The target is the phosphocarrier protein HPr from an unclassified Anaerotruncus.

Target sequence: MKEFHYTIRDELGLHARPASLLVKKAGELSSRIVVVKKGRKVDARRLFGVMSLGIRCGDAIKFKLEGPKEEEEAELLKRFCENTF

Starting antibody Fv, numbered sequentially along each chain: VH: QVQLVQSGAEVKKPGASVKVSCRASGYTSNLYMISWVRQAPGQGLEWMGWILGVNGQTDYSQKLQGRVTMTTDTSTNTVYMELRTLQSDDTAVYYCARIEEDEDEGSYILGLDVWGQGTTVTVSS VL: DVVMTQSPLSLPVTLGQPASISCRSSQSLLDSNGNNYLNWFQQGPGQSPRRLIYKASNRSSGVPDRFSGSGSGTDFTLKISRVEAEDVGVYYCMQDDELRFTFGGGTKVEIK

Computed backbone of the complex, before any changes:
């Protein structure tokens, strides 16, 4: 399992557009991906779950990846986050 | 089976507000999202916005931003749409509809699968 | 916002004959996973809308197989293989990408 922390930079937080892009990106990857905020865990492929976290600008969240490509995909996802929200 | 039941018809004067309720039943989780859509007499469907029932997060159409407020009451599985500063061209049937999530494909939406019966709002002097 | 354009606006049809309705979006509705964010709805006289098709080509439960959806990207078609009297009403396409919904203007289907 690989994990990393990320702090949201999008002024509106992880709202519908960036949340949709995250879900689509998670669907392209082979790893099981979980988003964690303050102990709450949701599947990164579940749009309503991701949105239910209420992630705002400046919030710190954690991604957990598990799978054969977890190291490679953790780096890909981290760069995606940096470029998207 | 999910059902959406809306509050009854309303007659309002210009400048008033209206608040329409939509009660959801048959959900197996509290992760539901309700869209509001209106239809003026003889006209097409117009999206107004949506609300995520569990936390009250919303997004509104640009046209209605500033005049519409959607709220949720999780204790009764009810969402509300309030439209303020009514004008005669706000006369319409107001629908709530469920945004269906694709649970098998990990969060794709499948459109508006369940619709309420509609609430007629008439704005007249 | 994404603009949805339907044609024709009015479609008189003969019972038992096929009907075809076109919907075009101002931008592609196809995502990287191969899904098209395009829905079709039917609204009978005095009724709430009913979803016929989701993801461009998937029939909703209880929708007769005479209804089919096709197309990808920006151009989509709803077909009724044999029109029945109960099919009268207005048909709408809708895009739902990124949870910002846009309806087409509608196509009124009438029996001539």

All structures and binding outcomes here are computed predictions, not measurements.

## Mutant 1: heavy-chain L31G, light-chain D97P

Predicted affinity with heavy-chain L31G and light-chain D97P falls far below that of the reference, the best design so far and initially the starting antibody. Heavy-chain Leu31 in CDR-H1 only grazes target Phe48, Gly49 and Ser52, while light-chain Asp97 in CDR-L3 forms a salt bridge with target Lys24. Proline cannot supply that charge, and both replacements may disturb their loops. The mutant cannot be placed reliably, so the cause is uncertain.

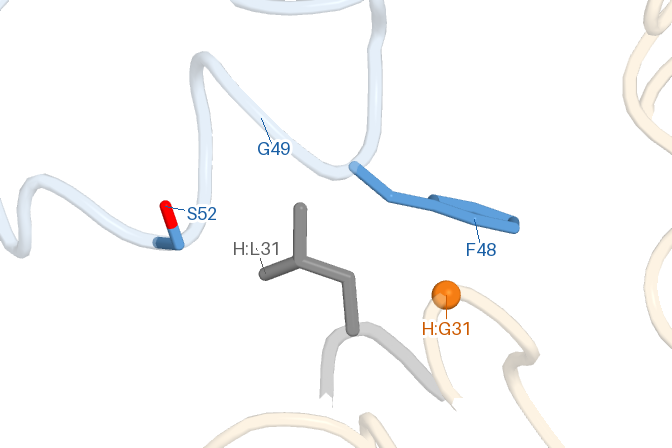
Heavy-chain L31G near target Phe48, Gly49 and Ser52, with the old side chain gray, the new one orange and target residues blue. Throughout, dashed lines are the polar contacts of just the one model drawn; only those that persist from model to model count as bonds in the text.

## Mutant 2: heavy-chain L31Y and G106D

Heavy-chain L31Y and G106D together lower predicted affinity. Tyr31 packs against target Phe48, Gly49 and Ser52, and heavy-chain Tyr108 gains contact with target Val23 and Leu47. In CDR-H3, however, Asp106 loses glycine's faint contact with target Val23, Arg45 and Arg46, and neighboring Ser107 loses its backbone-to-backbone hydrogen bond with target Arg45. A distorted loop may outweigh the added packing.

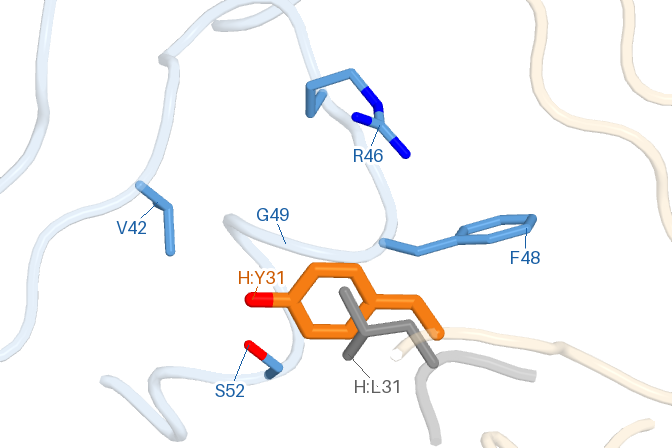
Heavy-chain L31Y with target Phe48, Gly49 and Ser52.

## Mutant 3: heavy-chain S107L, light-chain L99F

When heavy-chain S107L and light-chain L99F are modeled, the complex is destabilized. Heavy-chain Ser107 lies against target Val23, Arg46 and Leu47 and hydrogen-bonds to the Arg45 backbone, whereas leucine merely brushes target Lys24. Light-chain Phe99 keeps leucine's contact with target Leu47 but trades Ala16 and Met51 for Ser20, and light-chain Glu98 stops packing against target Arg17. Either edit could be responsible.

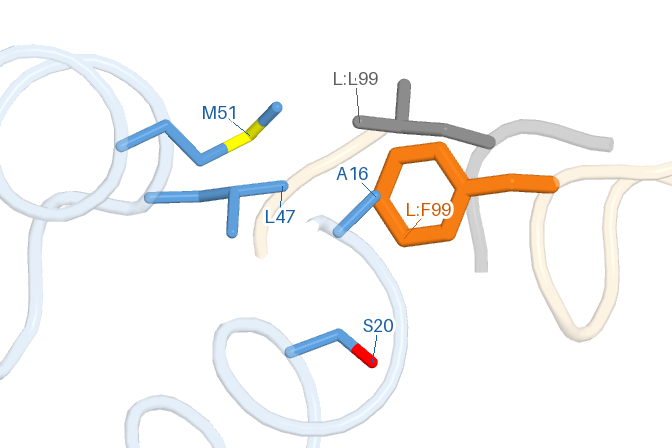
Light-chain L99F with target Ala16, Ser20, Leu47 and Met51.

## Mutant 4: heavy-chain S107D

Against the reference, the predicted binding of heavy-chain S107D is far inferior. Aspartate keeps none of serine's packing or hydrogen bonds and finds no lasting partner, although target Arg45 and Arg46 are positively charged. A carboxylate is probably costly to bury beside target Val23 and Leu47.

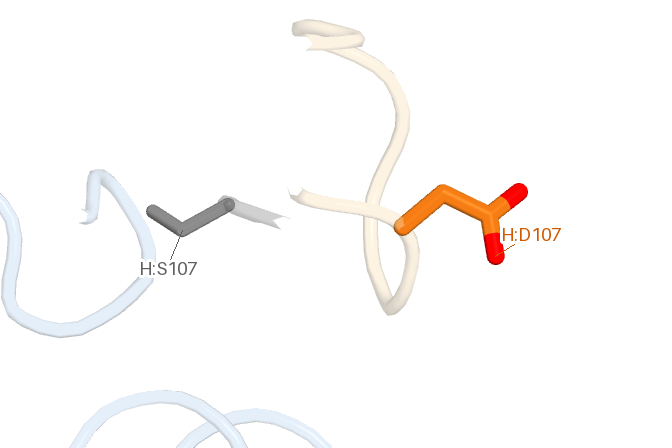
Heavy-chain S107D, with the old binder laid onto the new pose and no target residue close enough to draw.

## Mutant 5: heavy-chain S107E

Predicted affinity with heavy-chain S107E declines from the reference. The longer glutamate reaches target Val23 and Lys24, but serine's hydrogen bonds to target Arg45 disappear, and light-chain Leu99 loses contact with target Ala16. The new packing apparently does not make up for releasing the target backbone.

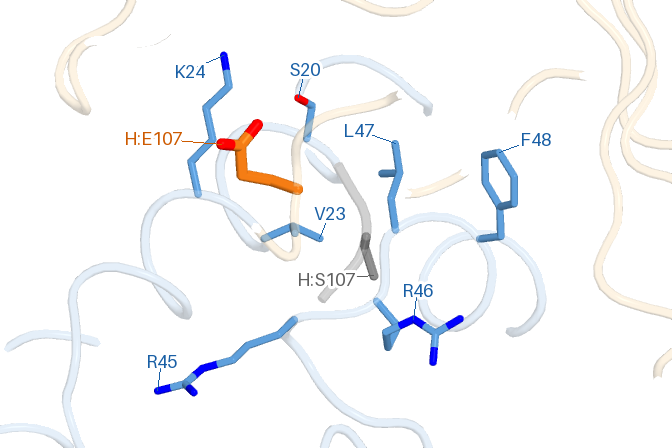
Heavy-chain S107E with target Val23, Lys24, Arg45, Arg46 and Leu47.

## Mutant 6: heavy-chain V54H and G106D

Heavy-chain V54H and G106D sharply lower predicted affinity. Val54 in CDR-H2 and Gly106 in CDR-H3 make only marginal contacts in the reference, and the mutant has no dependable pose to explain the loss. Both mutants carrying G106D fare poorly, which suggests, without isolating it, that the loop benefits from glycine's flexibility.

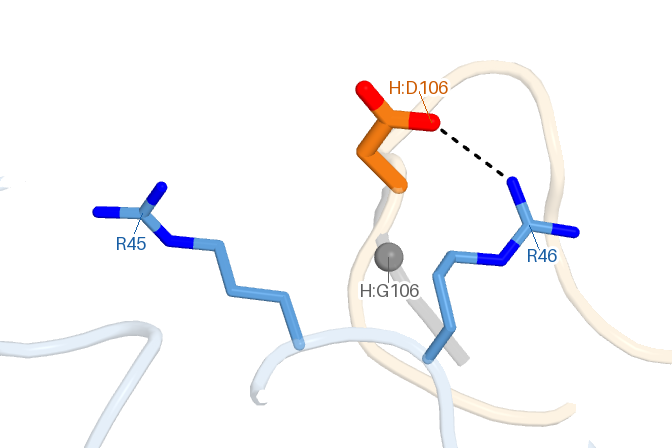
Heavy-chain G106D near target Arg45 and Arg46.

## Mutant 7: heavy-chain S107R and Y108F

With heavy-chain S107R and Y108F, the modeled complex is about as stable as the reference. Arg107 packs against target Val23 and Gly27 and, unlike the other replacements for serine, retains the backbone-to-backbone hydrogen bond with target Arg45. Phe108 loses tyrosine's slight contact with target Lys24. Heavy-chain Gly106 gains a backbone hydrogen bond to target Leu47, and heavy-chain Leu31 settles against target Phe48. Backbone pairing may matter more here than side-chain size. The reference is retained.

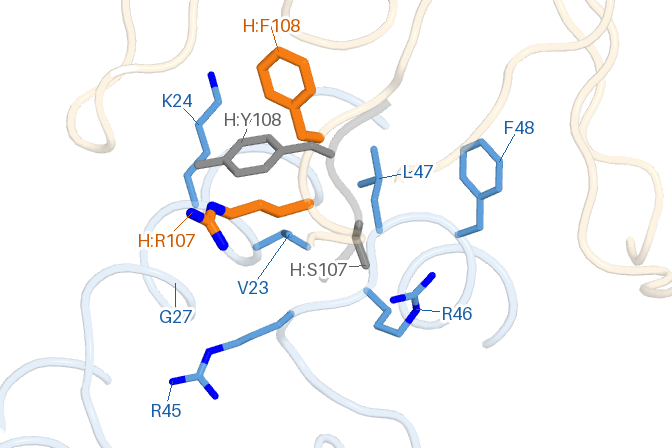
Heavy-chain S107R and Y108F with target Val23, Lys24, Gly27, Arg45 and Leu47.

## Mutant 8: heavy-chain M33S, light-chain Y37F

The mutant with heavy-chain M33S and light-chain Y37F is predicted to bind far less well than the reference. Heavy-chain Met33 packs against target Phe48 and Met51, and light-chain Tyr37 against target Lys24. Serine removes much of a hydrophobic side chain, while phenylalanine removes only a hydroxyl. The methionine is thus the likelier loss, but no trustworthy pose emerges and the edits are not separated.

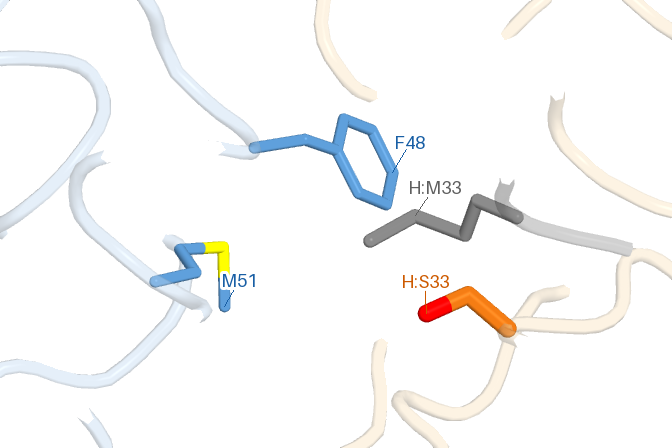
Heavy-chain M33S with target Phe48 and Met51.

## Mutant 9: heavy-chain Y108V, light-chain L99I

Predicted affinity with heavy-chain Y108V and light-chain L99I shows a large decline. In the reference, heavy-chain Tyr108 only skims target Lys24, whereas light-chain Leu99 sits against target Ala16, Leu47 and Met51. Both replacements branch close to the backbone, which could spoil the fit, but the mutant's position is too uncertain to tell.

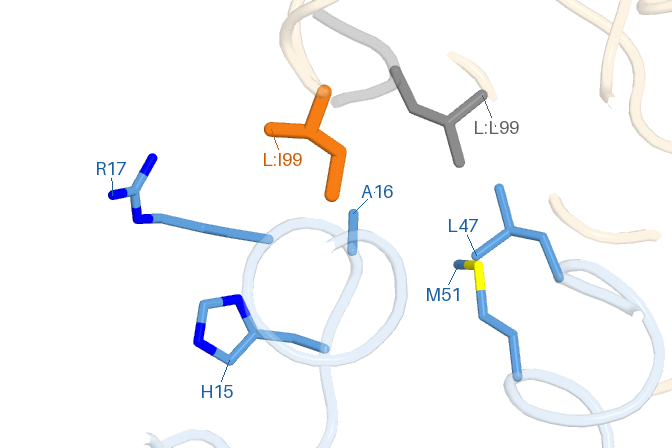
Light-chain L99I, laid onto the earlier design's pose, with target Ala16, Leu47 and Met51.

## Mutant 10: heavy-chain Q57M

Heavy-chain Q57M raises predicted affinity. Gln57 in CDR-H2 hardly reaches target His15 and Met51, while methionine packs against Met51, joining heavy-chain Met33, Trp50 and Leu52. Replacing a polar amide with a flexible, nonpolar side chain plausibly extends the hydrophobic cover over this target residue. The mutant becomes the reference.

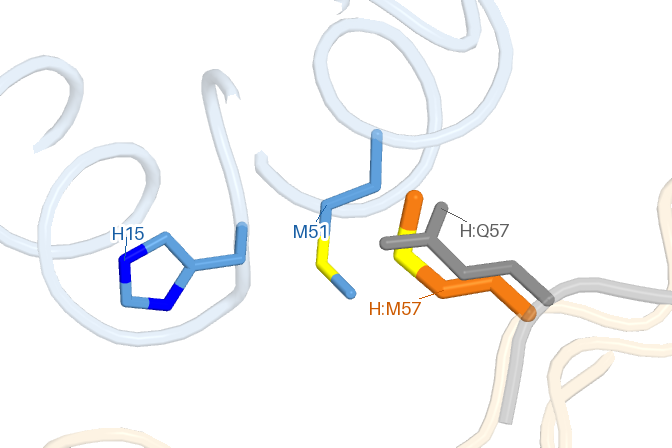
Heavy-chain Q57M with target His15 and Met51.

## Mutant 11: heavy-chain E105P and L110S

When heavy-chain E105P and L110S are modeled, the stability of the complex is essentially unaffected. Neither CDR-H3 position holds the target beforehand, and afterward Pro105 only grazes target Gly27 while Ser110 remains out of contact. Heavy-chain Asn55 gains a hydrogen bond to the backbone of target Ser52, and heavy-chain Tyr108 meets target Ser20, without evident benefit. Neither edit is kept.

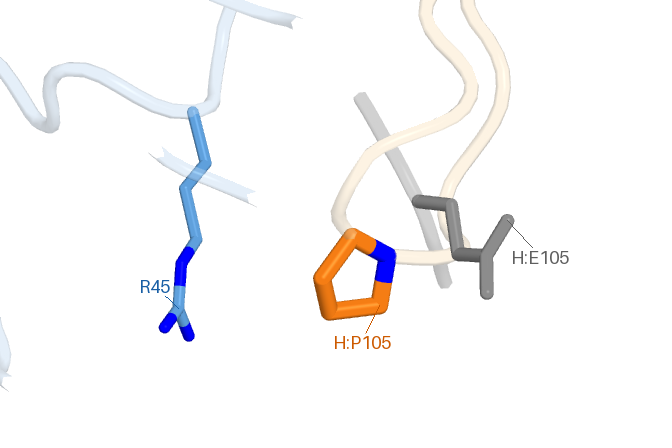
Heavy-chain E105P near target Arg45.

## Mutant 12: heavy-chain G53H and Y108L

Set against the reference, the mutant with heavy-chain G53H and Y108L has superior predicted binding. Tyr108 has no persistent contact in this reference, but leucine packs against target Ser20, Val23 and Lys24, a helical face that seems to suit a compact aliphatic group. Heavy-chain position 53 stays off the target with either residue.

Heavy-chain Leu31 and Val54 also gain packing with target Gly49 and Ser52, respectively, as does light-chain Asp31 with target Lys24. Leu108 offers the more direct explanation, although His53 could act through the shape of CDR-H2. Both edits enter the reference.

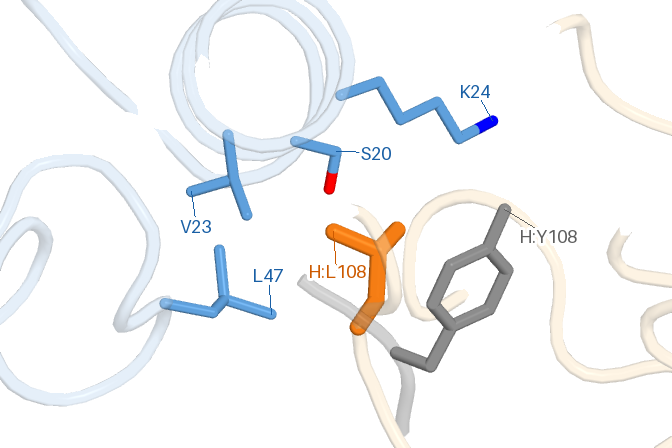
Heavy-chain Y108L with target Ser20, Val23, Lys24 and Leu47.

## Mutant 13: heavy-chain L31A

Predicted affinity with heavy-chain L31A drops below the reference. Leu31 now packs against target Phe48 and Gly49, and alanine retains only a faint contact with Phe48. This single edit suggests that the position needs enough hydrophobic reach, although the larger tyrosine brings no net gain when paired with heavy-chain G106D.

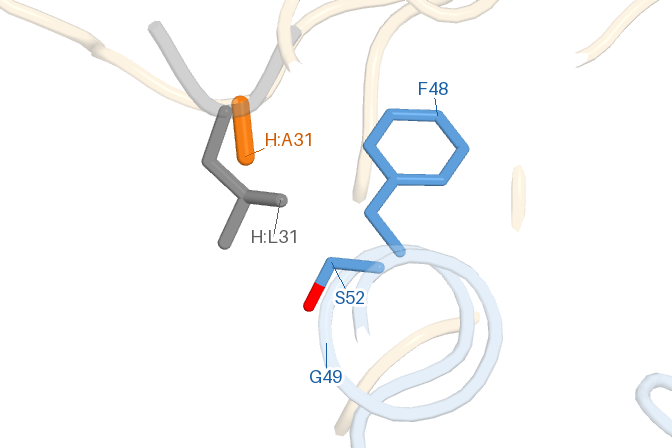
Heavy-chain L31A with target Phe48, Gly49 and Ser52.

## Mutant 14: heavy-chain E101G, light-chain D31E

Heavy-chain E101G with light-chain D31E lowers predicted affinity. Heavy-chain Glu101 in CDR-H3 forms a salt bridge with target Arg46, hydrogen-bonds to the backbone of Leu47 and Phe48, and packs against Phe48. Glycine leaves only a trace of that packing. Light-chain Glu31 keeps aspartate's contact with target Lys24 and adds a salt bridge to it, apparently too little to offset the lost network.

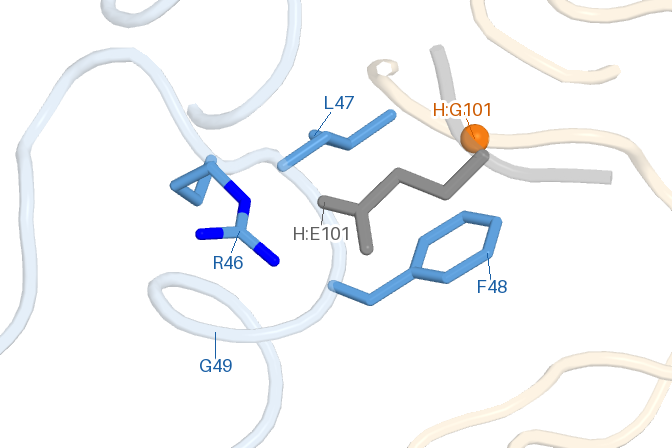
Heavy-chain E101G with target Arg46, Leu47 and Phe48.

## Mutant 15: heavy-chain L108W, light-chain L99I

Modeling heavy-chain L108W with light-chain L99I destabilizes the complex. Heavy-chain Trp108 keeps leucine's contacts and adds target Leu47, but light-chain Ile99 loses target Ala16 and Met51 and only brushes Ser20 and Leu47.

The surroundings also shift. Heavy-chain Leu52 replaces Ile109 against target Phe48. Light-chain Asn33 and Asp97 gain hydrogen bonds near target Lys24 and Gly27, while light-chain Asp31 and Ser32 release target Lys24 and Glu28. Every mutant that replaces light-chain Leu99 falls behind, suggesting that its shape matters, though each carries a second edit.

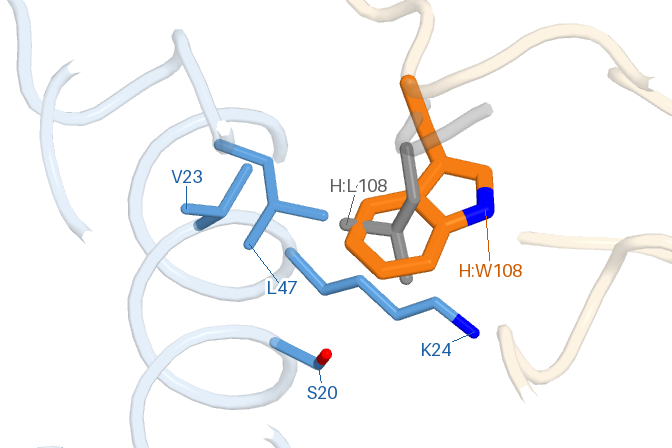
Heavy-chain L108W with target Ser20, Val23, Lys24 and Leu47.

## Mutant 16: heavy-chain E105P, light-chain S32N

Compared with the reference, the mutant with heavy-chain E105P and light-chain S32N is predicted to bind better. Heavy-chain Pro105 packs against target Arg45, which glutamate scarcely touches. Light-chain Asn32 in CDR-L1 preserves serine's hydrogen bond to target Glu28 and adds packing there, while heavy-chain Leu31 loses contact with target Gly49. E105P gives no gain alongside heavy-chain L110S, but the background differs here, so neither edit can take sole credit. Both are kept.

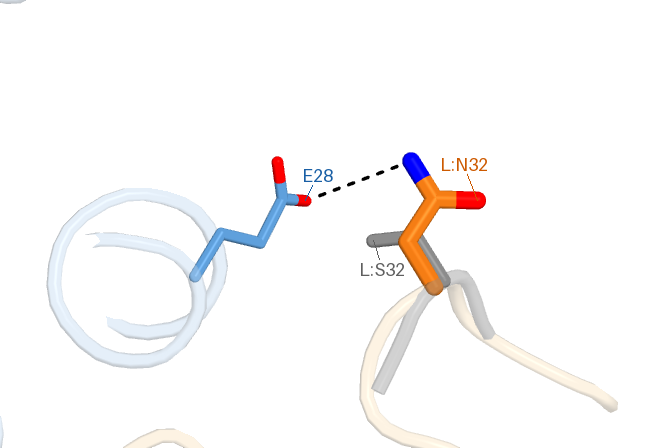
Light-chain S32N with target Glu28.

## Final design and target preferences

Mutant 16 is the best design overall, with a confidently modeled interface and far better predicted binding than the starting antibody. It carries heavy-chain G53H, Q57M, E105P and Y108L and light-chain S32N.

Final sequence: VH: QVQLVQSGAEVKKPGASVKVSCRASGYTSNLYMISWVRQAPGQGLEWMGWILHVNGMTDYSQKLQGRVTMTTDTSTNTVYMELRTLQSDDTAVYYCARIEEDEDPGSLILGLDVWGQGTTVTVSS VL: DVVMTQSPLSLPVTLGQPASISCRSSQSLLDNNGNNYLNWFQQGPGQSPRRLIYKASNRSSGVPDRFSGSGSGTDFTLKISRVEAEDVGVYYCMQDDELRFTFGGGTKVEIK

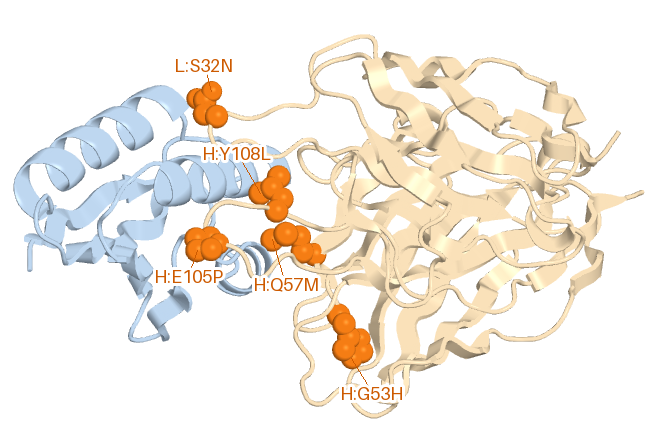
The final complex, with the target pale blue, the binder pale orange and side chains that differ from the start as orange spheres.

The predictions favor hydrophobic cover over target Phe48 and Met51. Heavy-chain Leu31, Met33, Ile99 and Ile109 meet Phe48, while heavy-chain Met33, Trp50, Leu52 and Met57 surround Met51. Single edits support leucine over alanine at heavy-chain position 31 and methionine over glutamine at 57. Leucine also appears best suited to light-chain position 99, against target Ala16, Leu47 and Met51, and to heavy-chain position 108, against target Ser20, Val23, Lys24 and Leu47.

Around this core, the models favor acidic side chains paired with the target's basic ones: heavy-chain Glu101 with Arg46, light-chain Asp97 with Lys24, and light-chain Glu98 with Arg17. Light-chain Asn32 supplies a neutral hydrogen-bonding partner for target Glu28.

The predictions disfavor trimming the hydrophobic core and placing acids at heavy-chain position 107, although Ser107 is not among the final design's main contacts. Less certainly, because the edits come in pairs, they argue against aspartate at heavy-chain position 106, removing existing salt bridges, and isoleucine or phenylalanine at light-chain position 99.